Binding a Nanobody to the SirA Surface

The target is SirA, the sporulation inhibitor of replication protein, from Alkalibacillus. The site on it poses a mixed chemical problem. Greasy side chains (F17, V23, F27, L40, V44) want nonpolar partners, but charged ones sit among them: D16 and D22 are acidic, K20 and R26 basic. A binder has to cover the first group without leaving the second badly matched.

Target sequence: MYQYSLYFVKPDYVNDFYYKVDVLYRFLKQCHDNILDEQLISTVLDQPSFMHFIQAWAYYDQSHQYLAQLDQQKVVLHKGQEQIVVTGNDEAINVYTQSFSQLEHVLFPWLKQWNPRTFIVNYDTLECGWILPLTNRAFDITI

The binder is a nanobody, a single antibody domain that makes contact mostly through three loops, CDR1 to CDR3. Residues are numbered sequentially along each chain, not by an antibody scheme.

Starting binder sequence: EVQLVESGGGVVQPGGSLRLSCVASRIIVRFVTMAWYRQTPGNQRDWLATILPGNVKIYADSVKGRFTVSRDNAKNTVYLQMNSLRPEDTALYYCRDSDNGYWGQGTLVTVSS

Folding the sequences together gives this model.
């Protein structure tokens, strides 16, 4: 499975990082590796509750697949032979999928509406990006 | 080994200004996450400000609006501009290379009423 880490950047810092994806990736890698002060991290990142994340997703997609909850910090979602695992910590929501396409089809339609300031990282492939690119300053109400 | 040398500390009246310097060797400050901390006796070092590669600057709430971090790449130096100083800003100020975990020796700032 591939691990995708979801980070929620505070509005005050979205513009600072929007066109500096490499700088944001490096900052998040340092957070991931536990080398930055917690106060610095909490200044830049929102820490959404894992339970609120799962509840909001489940509410959006009420017609969806089986939900198997193993504990408060882990959810396993099954659809046929496909499996998605979601975990969380104080800094990120981690999604484990069999492919990016699976992540994109299952999670992105909801996540783009729920938090358009989400930054997504795969530390194994060194891929990263914003879930919703800022297309026009006049229409970007999150700033 | 990385060496960080702070300077510019001293005695200043409340409301005054002071600029700290941190000269680095064996790293290039443009490519490194650099930070400023301060410490009072008996307490842990407090994070104040961070400057990332690409010039992204992040401040603790306690100093936001009064302190400014910057760097001069030609001099391989990071600065902390401190304005509107208060007696509670009295501390030993440290520069840090956050990537490699190195600290400077510190420079003392005293804000006396």
């Amino acid at each position: 499975m591939y691990q995708y880490s979801l980070y929620f950047v505070k509005p005050d810092y979205v513009n600072d990082f929007y066109y500096k994806v490499d700088v944001l990736y490096r900052f998040l890698k340092q957070c991931h590796d536990n080398i930055l002060d917690e106060q610095l991290i909490s200044t830049v990142l929102d820490q959404p509750s894992f339970m609120h994340f799962i509840q909001a997703w489940a509410y959006y997609d009420q017609s969806h697949q089986y939900l198997a909850q193993l504990d408060q910090q882990k959810v396993v979602l099954h659809k046929g032979q496909e499996q998605i695992v979601v975990t969380g910590n104080d800094e990120a929501i981690n999604v484990y999928t069999q492919s990016f396409s699976q992540l994109e089809h299952v999670l992105f339609p909801w996540l783009k509406q729920w938090n358009p300031r989400t930054f997504i990282v795969n530390y194994d492939t060194l891929e990263c990006g914003w879930i919703l690119p800022l297309t026009n300053r006049a229409f970007d109400i999150t700033i | 080994e990385v060496q960080l040398v702070e300077s510019g500390g001293g005695v200043v009246q409340p409301g005054g200004s002071l600029r700290l310097s941190c000269v680095a060797s064996r790293i290039i400050v443009r490519f490194v996450t650099m930070a400023w901390y301060r410490q009072t006796p008996g307490n842990q070092r407090d994070w104040l400000a961070t400057i990332l590669p690409g010039n992204v600057k992040i401040y603790a709430d306690s100093v936001k609006g009064r302190f400014t971090v910057s760097r001069d790449n030609a001099k391989n130096t990071v600065y902390l501009q401190m304005n509107s100083l208060r007696p509670e800003d009295t501390a030993l100020y440290y520069c840090r290379d956050s990537d490699n975990g190195y600290w400077g020796q510190g420079t003392l700032v005293t804000v006396s009423s």

In the starting model, the binder's L52, V56 and I58 (CDR2) and W47 (framework) cover the greasy surface, while D99 (CDR3) pairs with the target's R26. All structures and all changes in binding here are computed predictions, not measurements. Each variant is compared with the baseline, the best design so far, and its mutations are kept only if it is predicted to bind better.

1. Q: S98 is in CDR3, beside D99. With the S98D variant, is the binder predicted to become less sticky toward the target?
A: Yes, far less sticky. In the baseline, S98 only grazes the target's I35 and L36. With D98, the model no longer places the binder on the site with any confidence. A likely factor is that a charged acid gains little beside two greasy side chains. The baseline is unchanged.

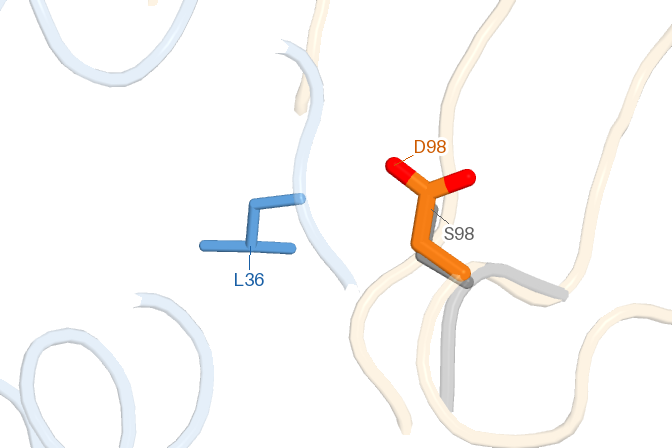
S98D laid onto the earlier design's pose, near the target's L36, with the old side chain gray, the new one orange and the target blue. Only one of the repeated predictions is pictured each time, with dashes for its possible hydrogen bonds; the text follows the consensus of the predictions, so the two can differ.

2. Q: This variant pairs L52R in CDR2 with D99R in CDR3. Is the predicted effect of L52R plus D99R on affinity positive, negative, or null?
A: Negative, and strongly so. L52 lies against F17, V23 and F27, and D99 forms a salt bridge with R26 and a hydrogen bond to Q30. With both replaced, no reliable interface is predicted. R99 probably repels R26, since both are positive, but the pair can't show which mutation costs more.

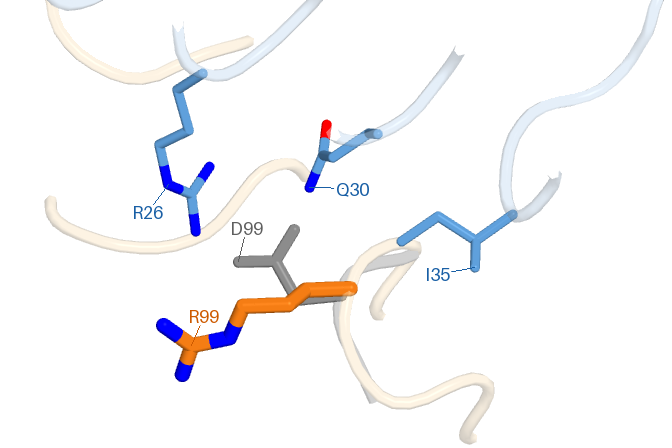
D99R laid onto the earlier design's pose, with the target's R26, Q30 and I35.

3. Q: I'm deciding whether to order the G54S variant, which changes a CDR2 glycine. Is it predicted to bind the target better or worse than the baseline?
A: Much worse. G54 contributes a hydrogen bond from its backbone to K20, and with S54 the modelled interface is lost. Serine also has a backbone, so the listed contacts don't explain why so small a change should cost so much.

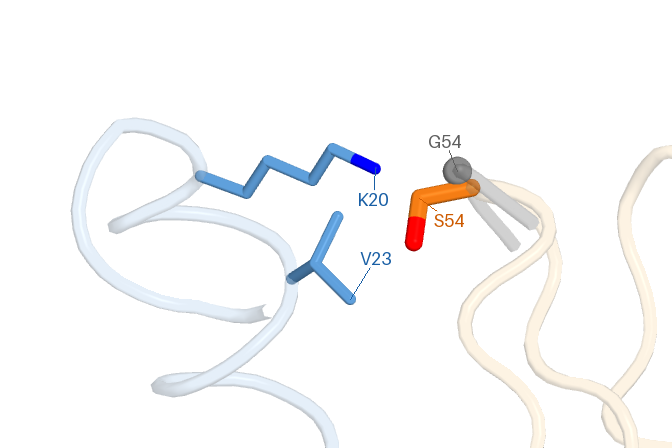
G54S beside the target's K20 and V23.

4. Q: V56 is also in CDR2. Is the V56D variant predicted to retain less affinity for the target than the baseline?
A: Yes, far less. V56 rests on D16 and F17, and the model finds no dependable placement for the D56 version. The likely reason is charge: an acid here would face the acidic D16 and suit the aromatic F17 poorly.

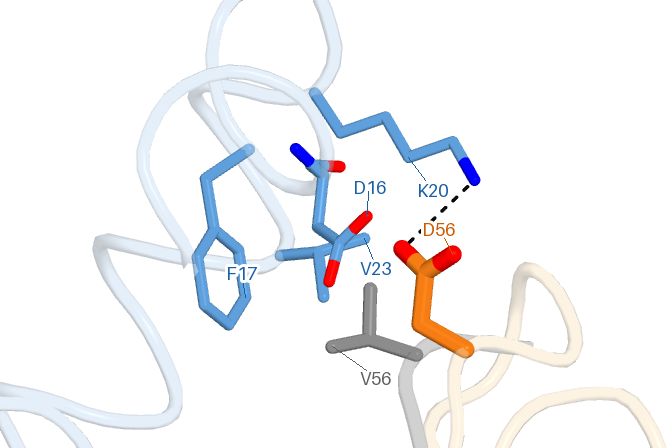
V56D near the target's D16, F17, K20 and V23.

5. Q: L52 now changes alone. With the L52T variant, is the binder predicted to become less sticky toward the target?
A: Yes, much less sticky. L52 fills in against F17, V23 and F27, and with T52 the predicted complex is no longer trustworthy. Threonine is smaller and more polar than leucine, so it probably covers this greasy cluster less well. Here the loss belongs to position 52 alone.

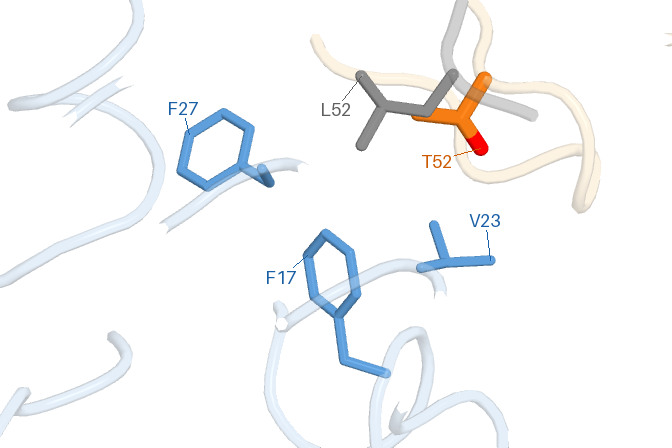
L52T facing the target's F17, V23 and F27.

6. Q: I58 sits near the end of CDR2. Is the predicted effect of I58Y on affinity positive, negative, or null?
A: Negative, by a large margin. I58 nestles among Y13, L40, T43 and V44, and the model can't settle Y58 there. Tyrosine can make greasy contacts too, so the problem may be its size, in a place that suits the more compact isoleucine.

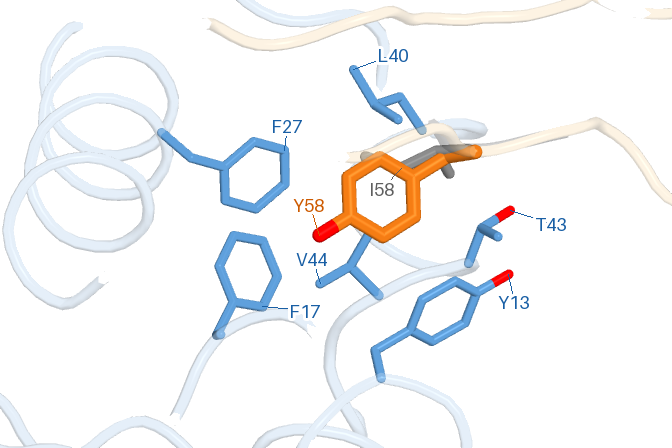
I58Y among the target's Y13, F17, F27, L40, T43 and V44.

7. Q: I'm deciding whether to order a variant with two CDR2 mutations, T50D and L52D. Is it predicted to bind the target better or worse than the baseline?
A: Far worse. T50 touches L40, and L52 covers F17, V23 and F27. With two acids in their place, the interface can't be modelled with confidence. Negative charge is a poor match for these nonpolar residues. L52T already shows that position 52 is sensitive, but T50D's own share stays unknown.

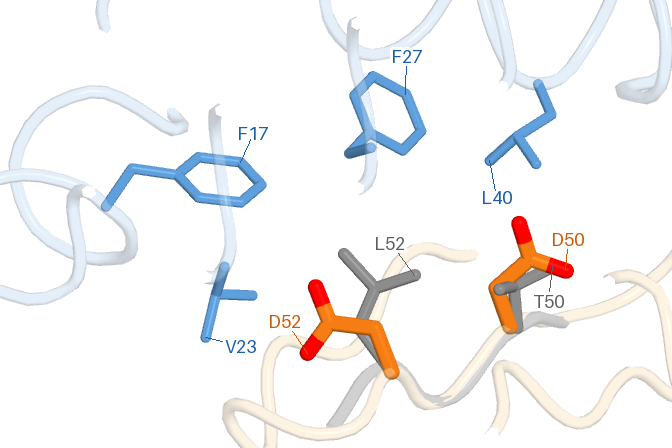
T50D and L52D laid onto the earlier design's pose, with the target's F17, V23, F27 and L40.

8. Q: This variant changes two CDR3 neighbors, S98R and D99S. Is it predicted to retain less affinity for the target than the baseline?
A: Yes, a great deal less. S98 has only slight contact with I35 and L36, while D99 holds R26 by charge and Q30 by a hydrogen bond. The model gives no firm pose for the double mutant. Serine has no charge to offer R26, which may matter most, though R98 could contribute.

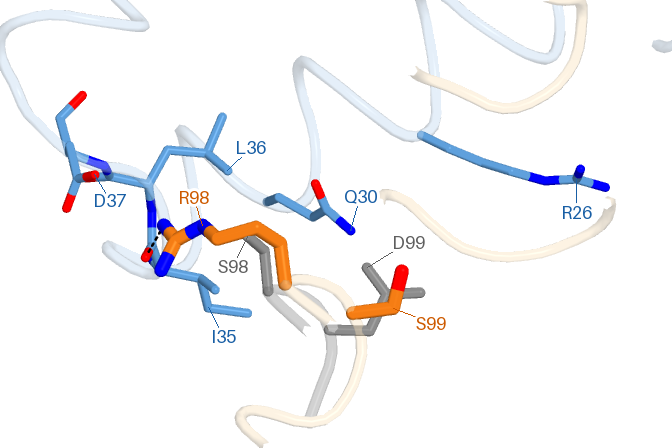
S98R and D99S near the target's R26, Q30, I35, L36 and D37.

9. Q: Y59I, at the end of CDR2, is combined with D99Y in CDR3. With this variant, is the binder predicted to become less sticky toward the target?
A: Yes, less sticky, though this time the interface is still modelled. I59 keeps the same light contact with Y13 and T43 that Y59 had. Y99 leans on Q30 but no longer has the salt bridge with R26. That lost charge pairing is the likelier cause, though the two mutations weren't separated.

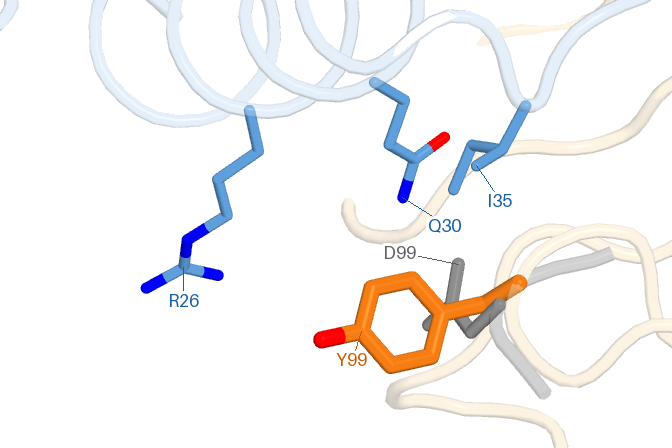
D99Y with the target's R26, Q30 and I35.

10. Q: I28 is in CDR1. Is the predicted effect of I28N on affinity positive, negative, or null?
A: Positive. Neither I28 nor N28 has a steady contact with the target, and T33 even loses its hydrogen bond to Q30. The contacts therefore don't explain the gain. N28 joins the baseline.

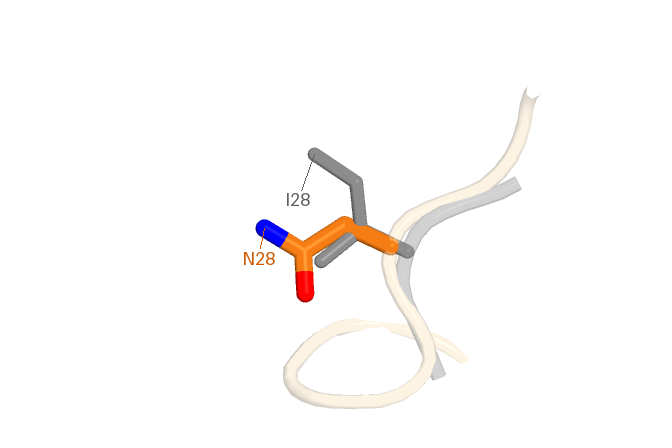
I28N in CDR1, with no target residue close enough to be drawn.

11. Q: I'm deciding whether to order S98D again, now on the baseline that carries N28. Is it predicted to bind the target better or worse than that baseline?
A: Neither; it comes out about the same. S98 just brushes I35, whereas D98 lies against L36. T33 regains its hydrogen bond to Q30, and the R96 side chain forms one to the backbone of I35. An acid against leucine is a poor match, which may offset those gains. Why the same mutation did so much harm earlier isn't clear. The baseline keeps S98.

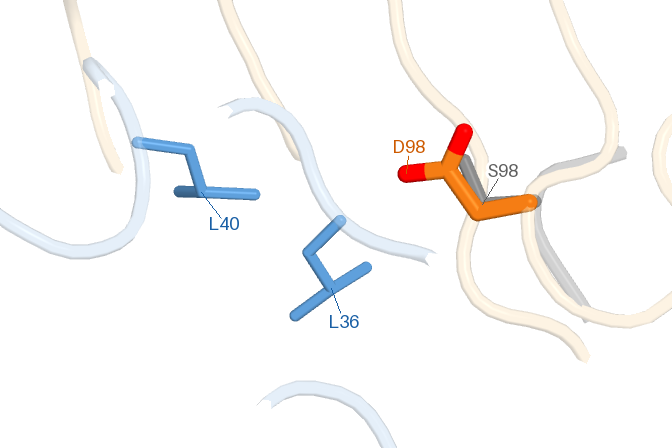
S98D near the target's L36 and L40.

12. Q: F31Y in CDR1 is combined with S98L in CDR3. Is this variant predicted to retain less affinity for the target than the baseline?
A: No, it holds more. Y31 keeps the backbone hydrogen bond to R26 that F31 made. L98 makes light contact with Q30, I35, L36 and L40, where S98 reached only I35. T50 loses its contact with L40. Leucine's greasy side chain suits this neighborhood and may account for the gain, but F31Y can't be ruled out. Both mutations join the baseline.

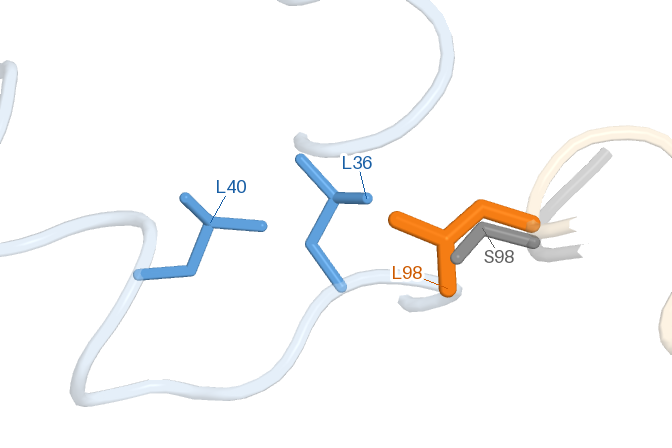
S98L near the target's L36 and L40.

13. Q: Two neighbors at the end of CDR2 change together, I58S and Y59S. With this variant, is the binder predicted to become less sticky toward the target?
A: Yes, far less sticky. I58 is packed among Y13, L40, T43 and V44, while Y59 makes only faint contact with Y13 and T43. With two serines, the predicted interface falls apart. Small, polar S58 probably can't replace isoleucine's greasy contact, though Y59S may add to the loss.

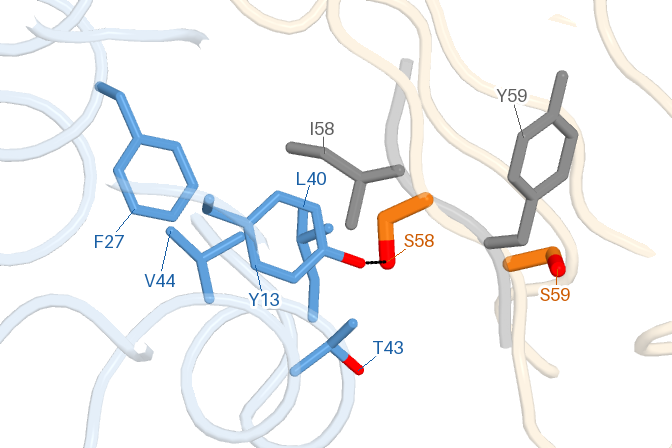
I58S and Y59S near the target's Y13, F27, L40, T43 and V44.

14. Q: V56H in CDR2 is paired with D99Q in CDR3. Is their combined predicted effect on affinity positive, negative, or null?
A: Negative, and severe. V56 covers D16 and F17, and D99 pairs with R26 and Q30. No convincing pose is predicted for H56 with Q99. Glutamine is polar but uncharged, so it can't form the salt bridge with R26. How much H56 adds to the damage is unknown.

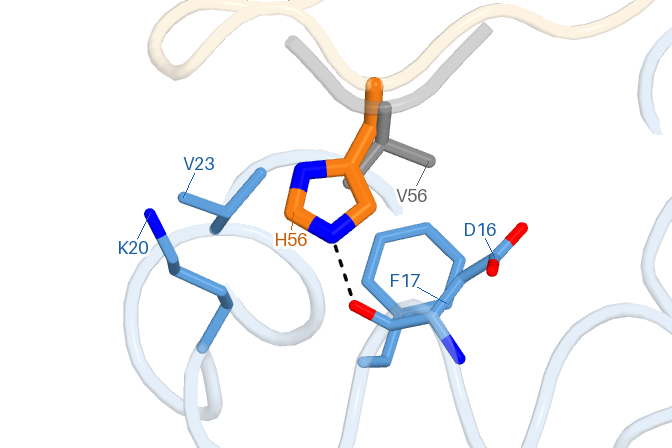
V56H near the target's D16, F17, K20 and V23.

15. Q: I'm deciding whether to order the G54E variant, at the CDR2 position where serine was tried. Is it predicted to bind the target better or worse than the baseline?
A: Better. E54 keeps the backbone hydrogen bond to K20, and its side chain adds contact with K20 and V23. The attraction between acidic E54 and basic K20 is a plausible source of the gain, even with the like-charged D22 close by. E54 joins the baseline.

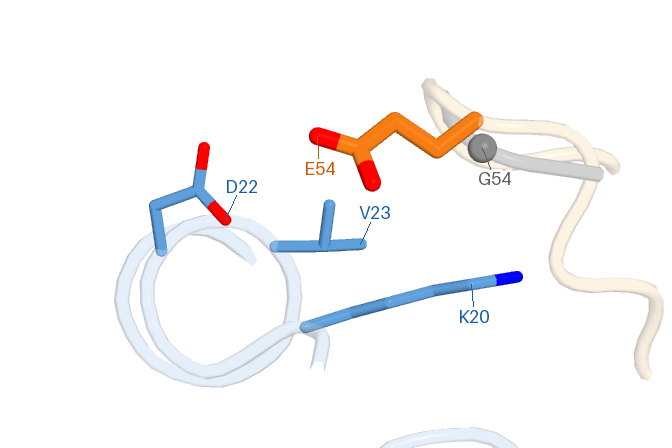
G54E with the target's K20, D22 and V23.

16. Q: R30 is in CDR1. Is the R30E variant predicted to retain less affinity for the target than the baseline?
A: No, it retains about the same. Neither R30 nor E30 has a steady contact with the target, so even a full reversal of charge has little to act on. The baseline keeps R30.

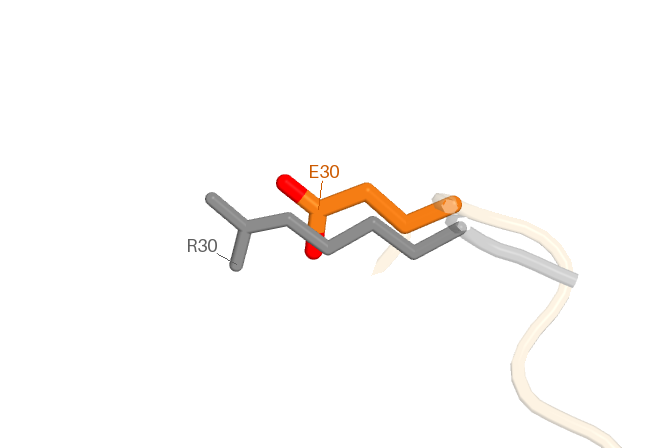
R30E in CDR1, with no target residue close enough to be drawn.

The best design overall is therefore the baseline carrying I28N, F31Y, S98L and G54E. It is predicted to bind far better than the starting binder, through a confidently modelled interface.

Final binder sequence: EVQLVESGGGVVQPGGSLRLSCVASRINVRYVTMAWYRQTPGNQRDWLATILPENVKIYADSVKGRFTVSRDNAKNTVYLQMNSLRPEDTALYYCRDLDNGYWGQGTLVTVSS

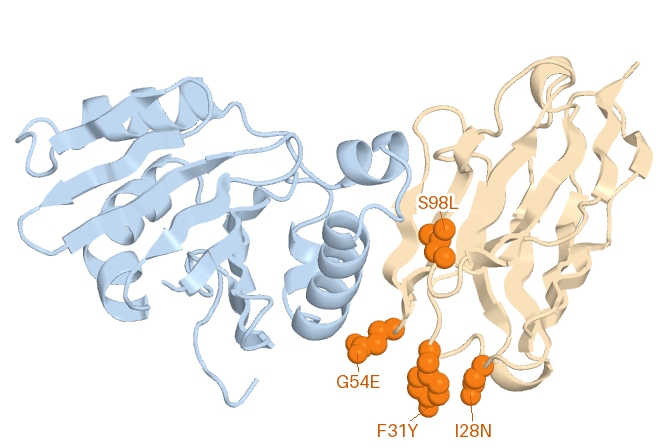
The whole final complex, with the target pale blue, the binder pale orange, and the side chains that differ from the start shown as orange spheres.

What this target wants from a binder

The predictions favor a greasy core with charges placed at particular points around it. Position 52 wants leucine against F17, V23 and F27; threonine alone is predicted to fail there. Position 58 favors isoleucine among Y13, L40, T43 and V44, since tyrosine alone fails and serine fails alongside Y59S. Position 56 favors valine over D16 and F17, and an acid there is best avoided. W47, never varied, covers Q39, L40 and T43 throughout.

Position 99 favors aspartate, which pairs with R26 and Q30. Every variant without it is predicted to be worse, though each carried a second mutation. Position 54 favors glutamate near K20, while serine, tried on an earlier baseline, does badly. At position 98, leucine looks promising, but it arrived together with F31Y, and aspartate ranges from harmful to neutral depending on the baseline. Position 28 is a reminder that a predicted gain can come without any visible contact to explain it.